Engineering a nanobody against 7,8-dihydroneopterin aldolase

The target is 7,8-dihydroneopterin aldolase from Chloroflexota: MSDKIVITGLQFHMPIGVSAAEREVGQRLRVDMEVSLDLSRAGASDVLEDTVSYAELVDTVLAVAAEMQPRLVEHLAERLAEAILARFPVEQVWLRLLKTPPPLPAAIEAAGVEIVRNA

The starting binder is a nanobody, numbered sequentially along its chain: QVQLVESGGGLVQAGGSLRLSCAASRRIDGVIYGAWFRQAPGKEREFVAKINTYLDTTTYGDSVKGRFTISRDNAEYLVYLQMDSLKPEDTAVYYCAARTTRLLTNDLYAYDYWGQGTQVTVSS

The predicted pose of the binder on its target:
Amino acid sequence: MSDKIVITGLQFHMPIGVSAAEREVGQRLRVDMEVSLDLSRAGASDVLEDTVSYAELVDTVLAVAAEMQPRLVEHLAERLAEAILARFPVEQVWLRLLKTPPPLPAAIEAAGVEIVRNA
Amino acid sequence: QVQLVESGGGLVQAGGSLRLSCAASRRIDGVIYGAWFRQAPGKEREFVAKINTYLDTTTYGDSVKGRFTISRDNAEYLVYLQMDSLKPEDTAVYYCAARTTRLLTNDLYAYDYWGQGTQVTVSS
């Protein structure tokens, strides 16, 4: 069994999309993320240094997004996972990245990708 | 109420160097970018440089690439601007700015905090 830190429903707006018009307007995105690490030390010690700060995870997601104007949600998701694994001592990142709503004529609440990446 | 304070400005001969520093009166949480802008008399404020404080990636305005270097340390100052090979057209008031995690945009004007500016004058 693997412990994890959970972030649900992180929302932000950024330039993303295949067409220039999509990137100019920007898209609302939602990130759900779970990072896997052993939480038993922090659970016993009550010491902040024994865990990974979810505030820092959120800030890292937003900092990566601020650098990019990607065409594909797949590319953004890959860069997010890479940044999290590089900055934090975690074993695995699960993340779901969704456009909410996607720029489609159909009435869809969300569309995107879900990926898992290991250290 | 957080204030950004620039220092290191002054008068310098063409070809010379200056190093600007920007301090915050107290810690600002969630700073994505530290940045420098400048405004010459009669001109609009111009982007000079920014650094992403989480990734350490840097971006420069076209007129300063190769001559200016933005950097930060982990403790004392928000950002520095090393200005080398200075030209008379670099004469301007230089402003420090910071953008926090609350704003995600390509807009160069989306900065939450601004300094009052420091004068840099480059003589021929």
């Amino acid at each position: 069994m693997s412990d994890k830190i959970v972030i649900t429903g992180l929302q932000f707006h950024m330039p993303i999309g295949v067409s220039a018009a999509e990137r100019e307007v920007g898209q609302r995105l939602r990130v759900d993320m779970e990072v896997s690490l052993d939480l038993s030390r922090a659970g016993a010690s009550d010491v902040l240094e024994d865990t990974v700060s979810y505030a820092e995870l959120v800030d890292t997601v937003l900092a990566v997004a601020a650098e990019m104007q990607p065409r594909l949600v797949e590319h953004l998701a890959e860069r997010l996972a890479e940044a999290i694994l590089a900055r934090f001592p975690v074993e695995q990142v699960w993340l779901r990245l969704l456009k909410t709503p996607p720029p489609l004529p159909a009435a869809i609440e969300a569309a995107g990708v879900e990926i898992v990446r290991n250290a | 109420q957080v204030q950004l304070v620039e220092s290191g400005g002054g008068l310098v001969q063409a070809g010379g160097s200056l190093r600007l520093s920007c301090a915050a009166s107290r810690r600002i949480d969630g700073v994505i970018y530290g940045a420098w802008f400048r405004q010459a008399p009669g001109k609009e404020r111009e982007f000079v440089a920014k650094i992403n404080t989480y990734l350490d990636t840097t971006t420069y305005g076209d007129s300063v690439k190769g001559r200016f270097t933005i950097s930060r340390d982990n403790a004392e100052y928000l950002v520095y601007l090393q200005m080398d090979s200075l030209k008379p057209e670099d004469t301007a008031v230089y402003y420090c700015a910071a953008r926090t995690t609350r704003l995600l945009t390509n807009d160069l004007y989306a900065y939450d905090y601004w300094g009052q500016g420091t004068q840099v004058t480059v003589s021929s």

All structures and binding effects described here come from prediction rather than measurement.

The first mutant changes N to R at position 52 and N to Y at position 106. The binder's N52, in CDR2, hydrogen-bonds to target E67 and the backbone of A63, while its N106, in CDR3, grazes target P15. With these mutations, the binder is predicted to bind less avidly. No reliable pose emerges, but arginine may be too long to replace asparagine's close hydrogen bonds. Both mutations are dropped.

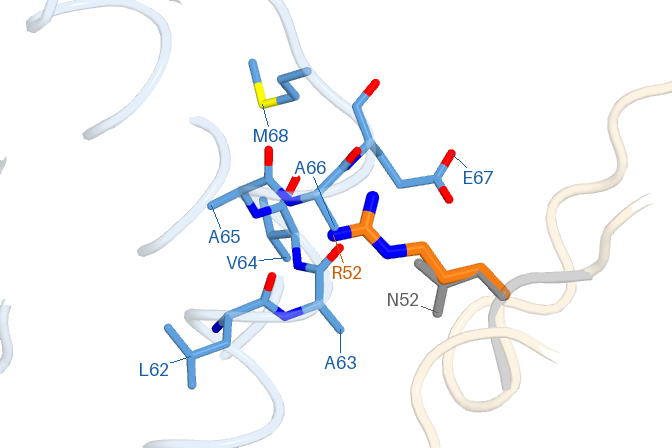
N to R at position 52 is laid onto the earlier pose, with the old side chain gray, the new one orange and target residues L62 to M68 blue. Here and below, any dashes link polar atoms that lie close in one sampled model; the text follows the consensus of the predictions, so the two can differ.

The next mutant changes N to S at position 106, beside target P15. The mutation leaves predicted binding about the same. Serine rests more fully against the proline, but binder L55 loses contact with target E67, so small effects may cancel. The starting design stays.

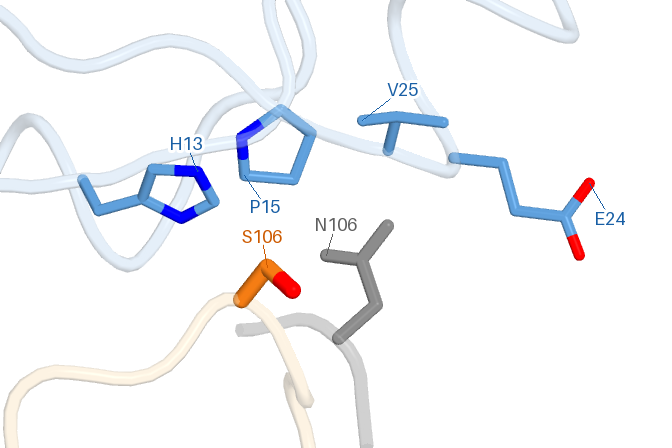
N to S at position 106 is shown near target H13 and P15, with the old binder laid onto the new pose.

The third mutant changes Y to W at position 33 and L to Q at position 104. Binder Y33, in CDR1, lies against target A66 and E67 and hydrogen-bonds to both, while binder L104 skims A66. The modelled complex is looser than with the best design so far, and the pair is discarded. The pose is uncertain, so the cause is open, although tryptophan is bulkier than tyrosine and lacks its hydrogen-bonding hydroxyl.

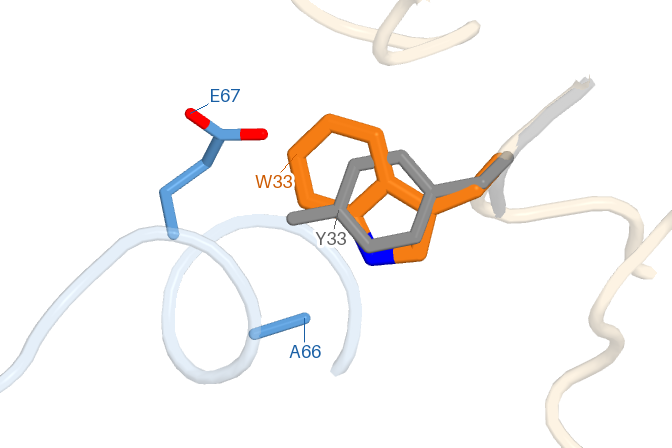
Y to W at position 33 is laid onto the earlier pose beside target A66 and E67.

Another mutant pairs N to S at position 106, beside target P15, with L to Y at position 103, where leucine has no stable target contact. Computationally, this binder compares favorably with the best design so far, and both mutations are kept. Binder Y103 brushes target H13, binder S106 brushes target Q69, and binder L104 gains packing on target M14 and A65. Binder L55 and T101 lose their respective contacts with target E67 and D59. Since serine alone is neutral, tyrosine probably drives the gain, perhaps by settling CDR3 against the target's strand.

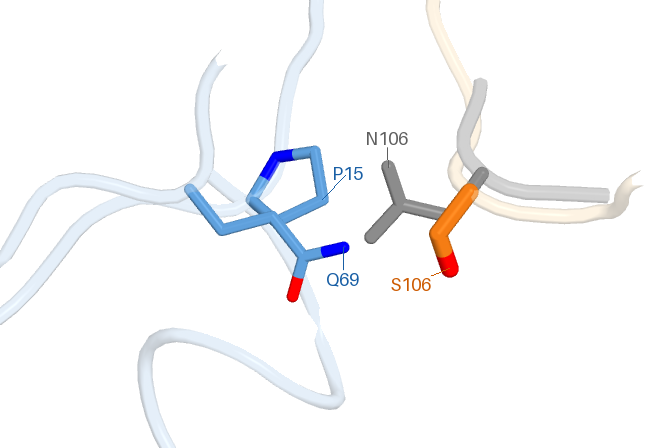
N to S at position 106 is shown with target P15 and Q69.

The fifth mutant changes N to F at position 52 and T to K at position 57, two CDR2 residues that hydrogen-bond to target E67. Set against the best design so far, its predicted binding is far inferior, and it is set aside. No dependable pose is found. Larger side chains plausibly disrupt the hydrogen bonds around the glutamate, even though lysine offers a complementary charge.

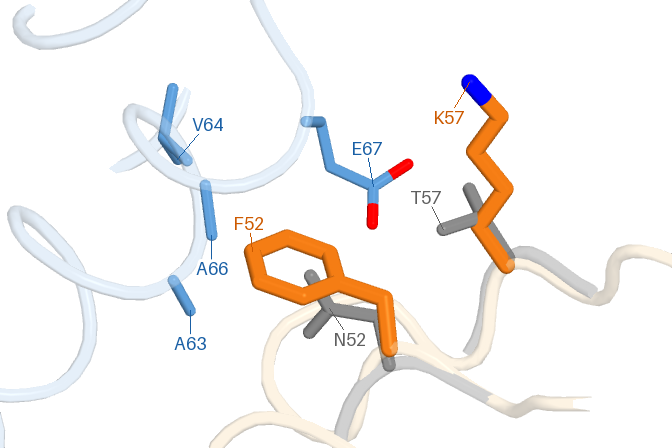
N to F at position 52 and T to K at position 57 are laid onto the earlier pose near target A63, V64, A66 and E67.

Next come R to I at position 102 and S to F at position 106, where the old residues lightly touch target F12 and Q69, respectively. The pair is expected to be detrimental to binding and is not kept. The model cannot place this binder with confidence, and such faint earlier contacts do not explain the loss.

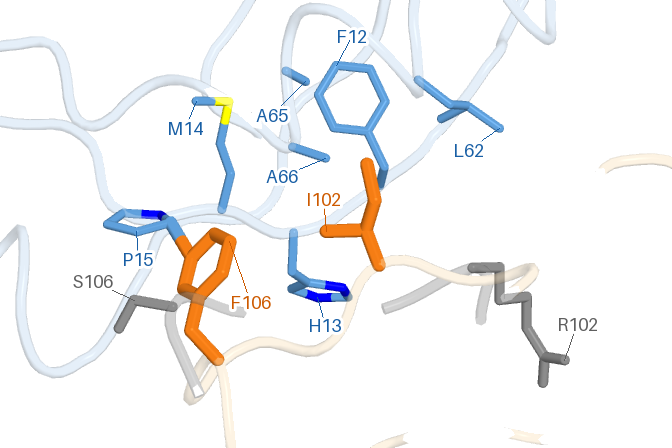
S to F at position 106 and R to I at position 102 are shown with target F12 to P15, L62, A65 and A66.

The seventh mutant changes G to R at position 30 and T to I at position 101. Binder G30, in CDR1, just reaches target D59, and binder T101, in CDR3, now has no consistent contact. With these mutations, the binder is predicted to bind more avidly, and both are carried forward. R30 forms a salt bridge with target D59, while I101 rests against D59 and L62. Charge pairing and nonpolar packing on this helix seem to outweigh the contacts lost by binder I32 with target L62 and by binder L104 with target F12 and M14. Neither mutation can be credited alone.

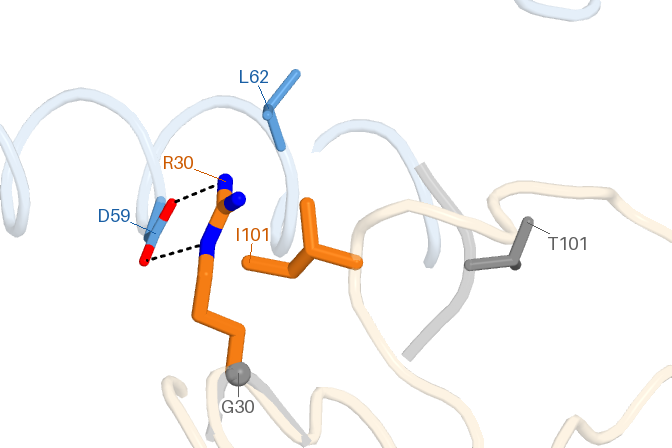
T to I at position 101 and G to R at position 30 are shown with target D59 and L62, with the old binder laid onto the new pose.

The following mutant changes R to S at position 30, the partner of target D59, and S to N at position 106, which now grazes target P15. These mutations greatly impair predicted binding and are dropped. There is no trustworthy pose, but loss of the salt bridge is the likelier cause, since asparagine and serine perform alike at position 106 in the starting design.

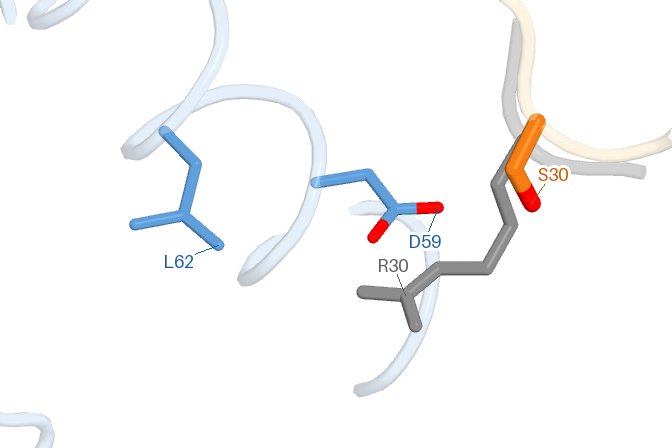
R to S at position 30 is shown with target D59 and L62.

The ninth mutant changes Y to T at position 33 and I to V at position 101. The tyrosine lies against target A66 and hydrogen-bonds to E67, and the isoleucine sits on target D59 and L62. The modelled complex is much looser than with the best design so far, so neither mutation is retained. The pose is unresolved, but both side chains are shorter and may fail to reach the helix.

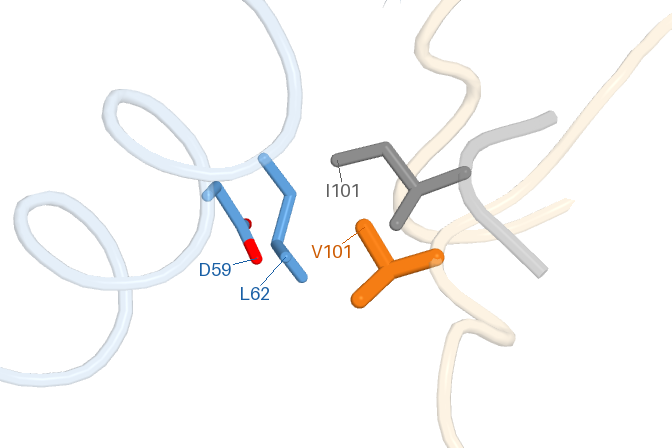
I to V at position 101 is shown with target D59 and L62.

The tenth mutant alters the same two helix contacts, with Y to H at position 33 and I to M at position 101. Computationally, it compares unfavorably with the best design so far, which stays. Binder H33 still hydrogen-bonds to target E67 but misses A66, and binder T57 loses its bond to E67. Binder M101 touches target D59, L62 and A63. The loss may come from thinner contact around E67 or from methionine's greater flexibility.

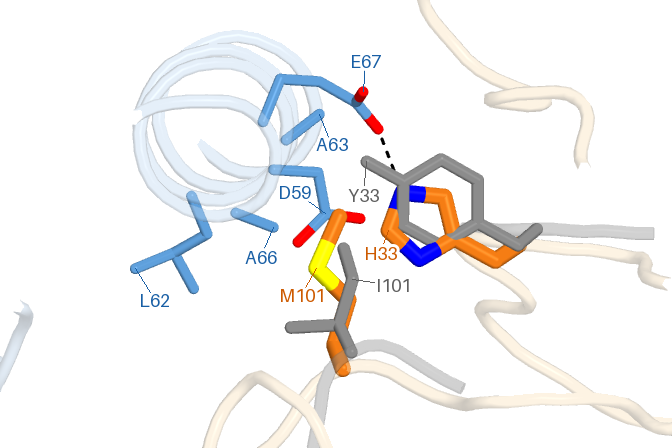
I to M at position 101 and Y to H at position 33 are shown with target D59, L62, A63, A66 and E67.

Another mutant changes I to M at position 32, which contacts target A63, and T to L at position 105, which has no lasting contact. Set against the best design so far, its predicted binding is superior, and both mutations are adopted. Binder M32 spans target L62, A63 and A66. Binder L105 nestles against target M14, A65 and A66, and its backbone hydrogen-bonds to that of target H13. Binder Y103 also reaches target L10. Nonpolar side chains appear to suit this surface between helix and strand, though the two contributions cannot be separated.

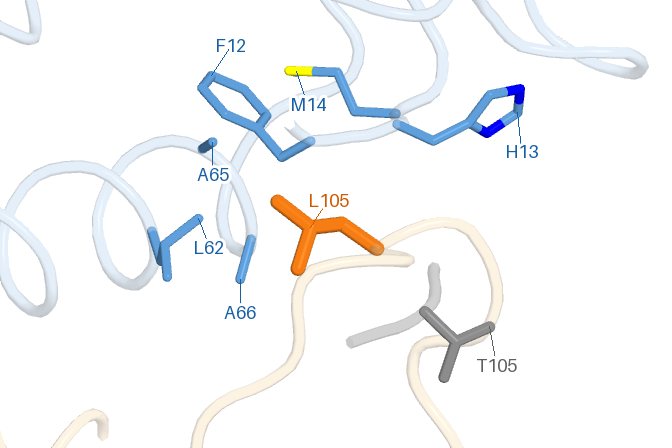
T to L at position 105 is shown with target F12, H13, M14, L62, A65 and A66.

The twelfth mutant changes Y to K at position 33, where tyrosine lies against target A66 and E67 and hydrogen-bonds to both. The mutation is expected to be detrimental to binding and is discarded. Binder K33 and K50 both form salt bridges with E67, but position 33 no longer touches A66, binder T57 loses its hydrogen bond, and binder M32 leaves target L62. Added charge apparently cannot replace the ring's packing and the surrounding hydrogen bonds.

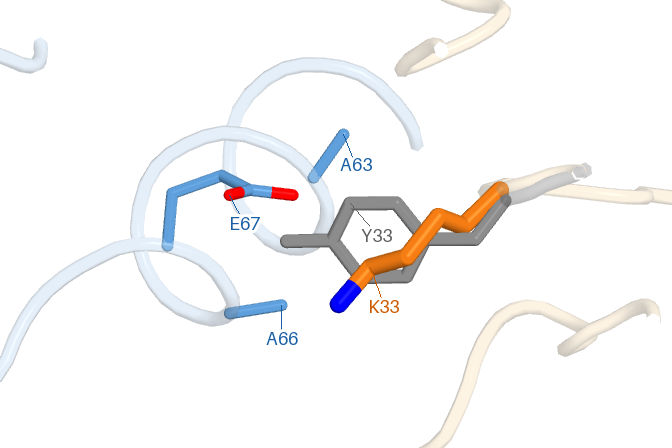
Y to K at position 33 is shown with target A63, A66 and E67.

The next mutant changes L to F at position 104, which rests on target H13. With this mutation, the binder is predicted to bind more avidly, and it becomes the best design so far. Phenylalanine touches the same histidine, while binder Y33 loses its bond to the backbone of target A66. No new contact explains the gain, though an aromatic ring may fit histidine better than leucine does.

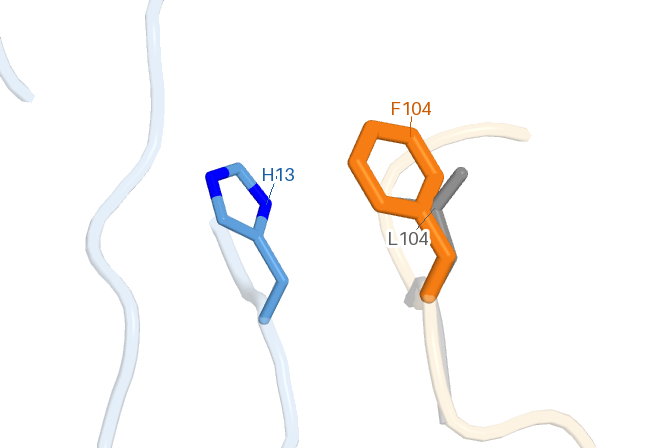
L to F at position 104 is shown with target H13.

The fourteenth mutant changes R to I at position 99, a CDR3 residue with no stable target contact. The mutation improves predicted binding and is kept. Isoleucine makes no stable contact either, but binder S106 now hydrogen-bonds to target H13 and leans on P15, and binder L108 meets target A66. The effect is probably indirect, through the shape of CDR3.

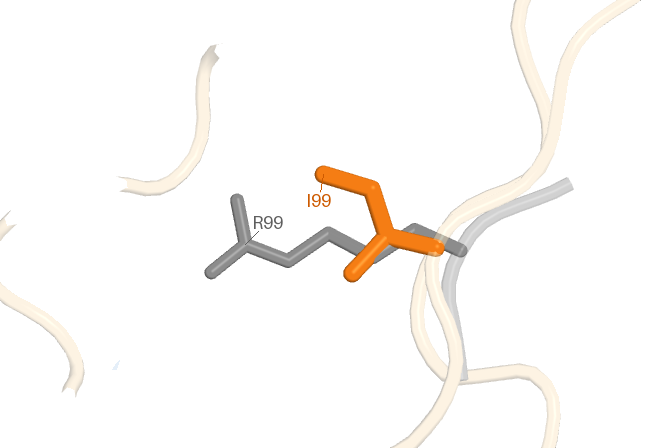
R to I at position 99 is shown, with no target residue close enough to be drawn.

The fifteenth mutant changes Y to K at position 103 and S to V at position 106. Binder Y103 lies against target L10, F12 and L62 and shares a backbone hydrogen bond with H13, while binder S106 contacts target H13 and P15. The modelled complex is much looser than with the best design so far, and both mutations are dropped. The pose shifts, neither new residue holds a contact, and binder F104 and L105 trade contacts with the strand for contacts with the helix. Losing the aromatic ring and the serine hydroxyl together probably releases CDR3 from the strand.

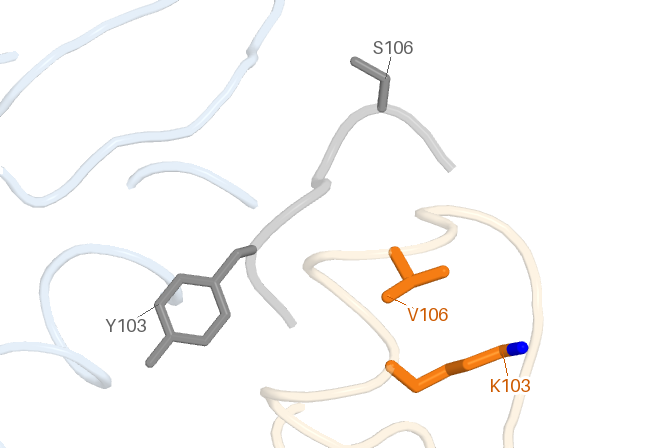
Y to K at position 103 and S to V at position 106 are shown with the old binder laid onto the new pose and no target residue close enough to be drawn.

The best design overall carries R30, M32, I99, I101, Y103, F104, L105 and S106, and is predicted to bind far better than the starting nanobody, with a confidently modelled interface. Its sequence is: QVQLVESGGGLVQAGGSLRLSCAASRRIDRVMYGAWFRQAPGKEREFVAKINTYLDTTTYGDSVKGRFTISRDNAEYLVYLQMDSLKPEDTAVYYCAAITIRYFLSDLYAYDYWGQGTQVTVSS

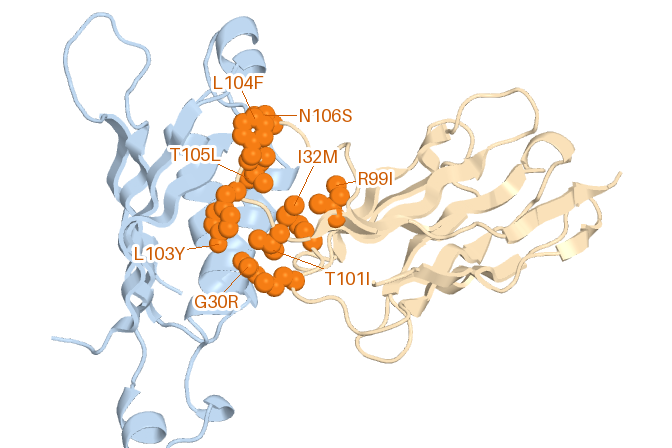
The final complex is shown with the target pale blue, the binder pale orange and the side chains that differ from the start as orange spheres.

Against this target, the predictions favor a binder that holds both the helix from D59 to E67 and the strand from L10 to M14. On the helix, target E67 is best served by neutral hydrogen-bond donors, the binder's Y33, N52 and T57, with L55 packed alongside. Target D59 pairs with binder R30 and Y54, and the nonpolar M32 and I101 cover target L62, A63 and A66. Along the strand, the predictions favor aromatic rings at binder positions 103 and 104, leucine at 105 and a small polar serine at 106, with isoleucine at 99 apparently helping indirectly. They disfavor replacing Y33 and, although these changes appear only in pairs, putting large or positively charged residues at 52 and 57, removing the arginine at 30, putting lysine at 103, or putting aromatic or nonpolar residues at 106.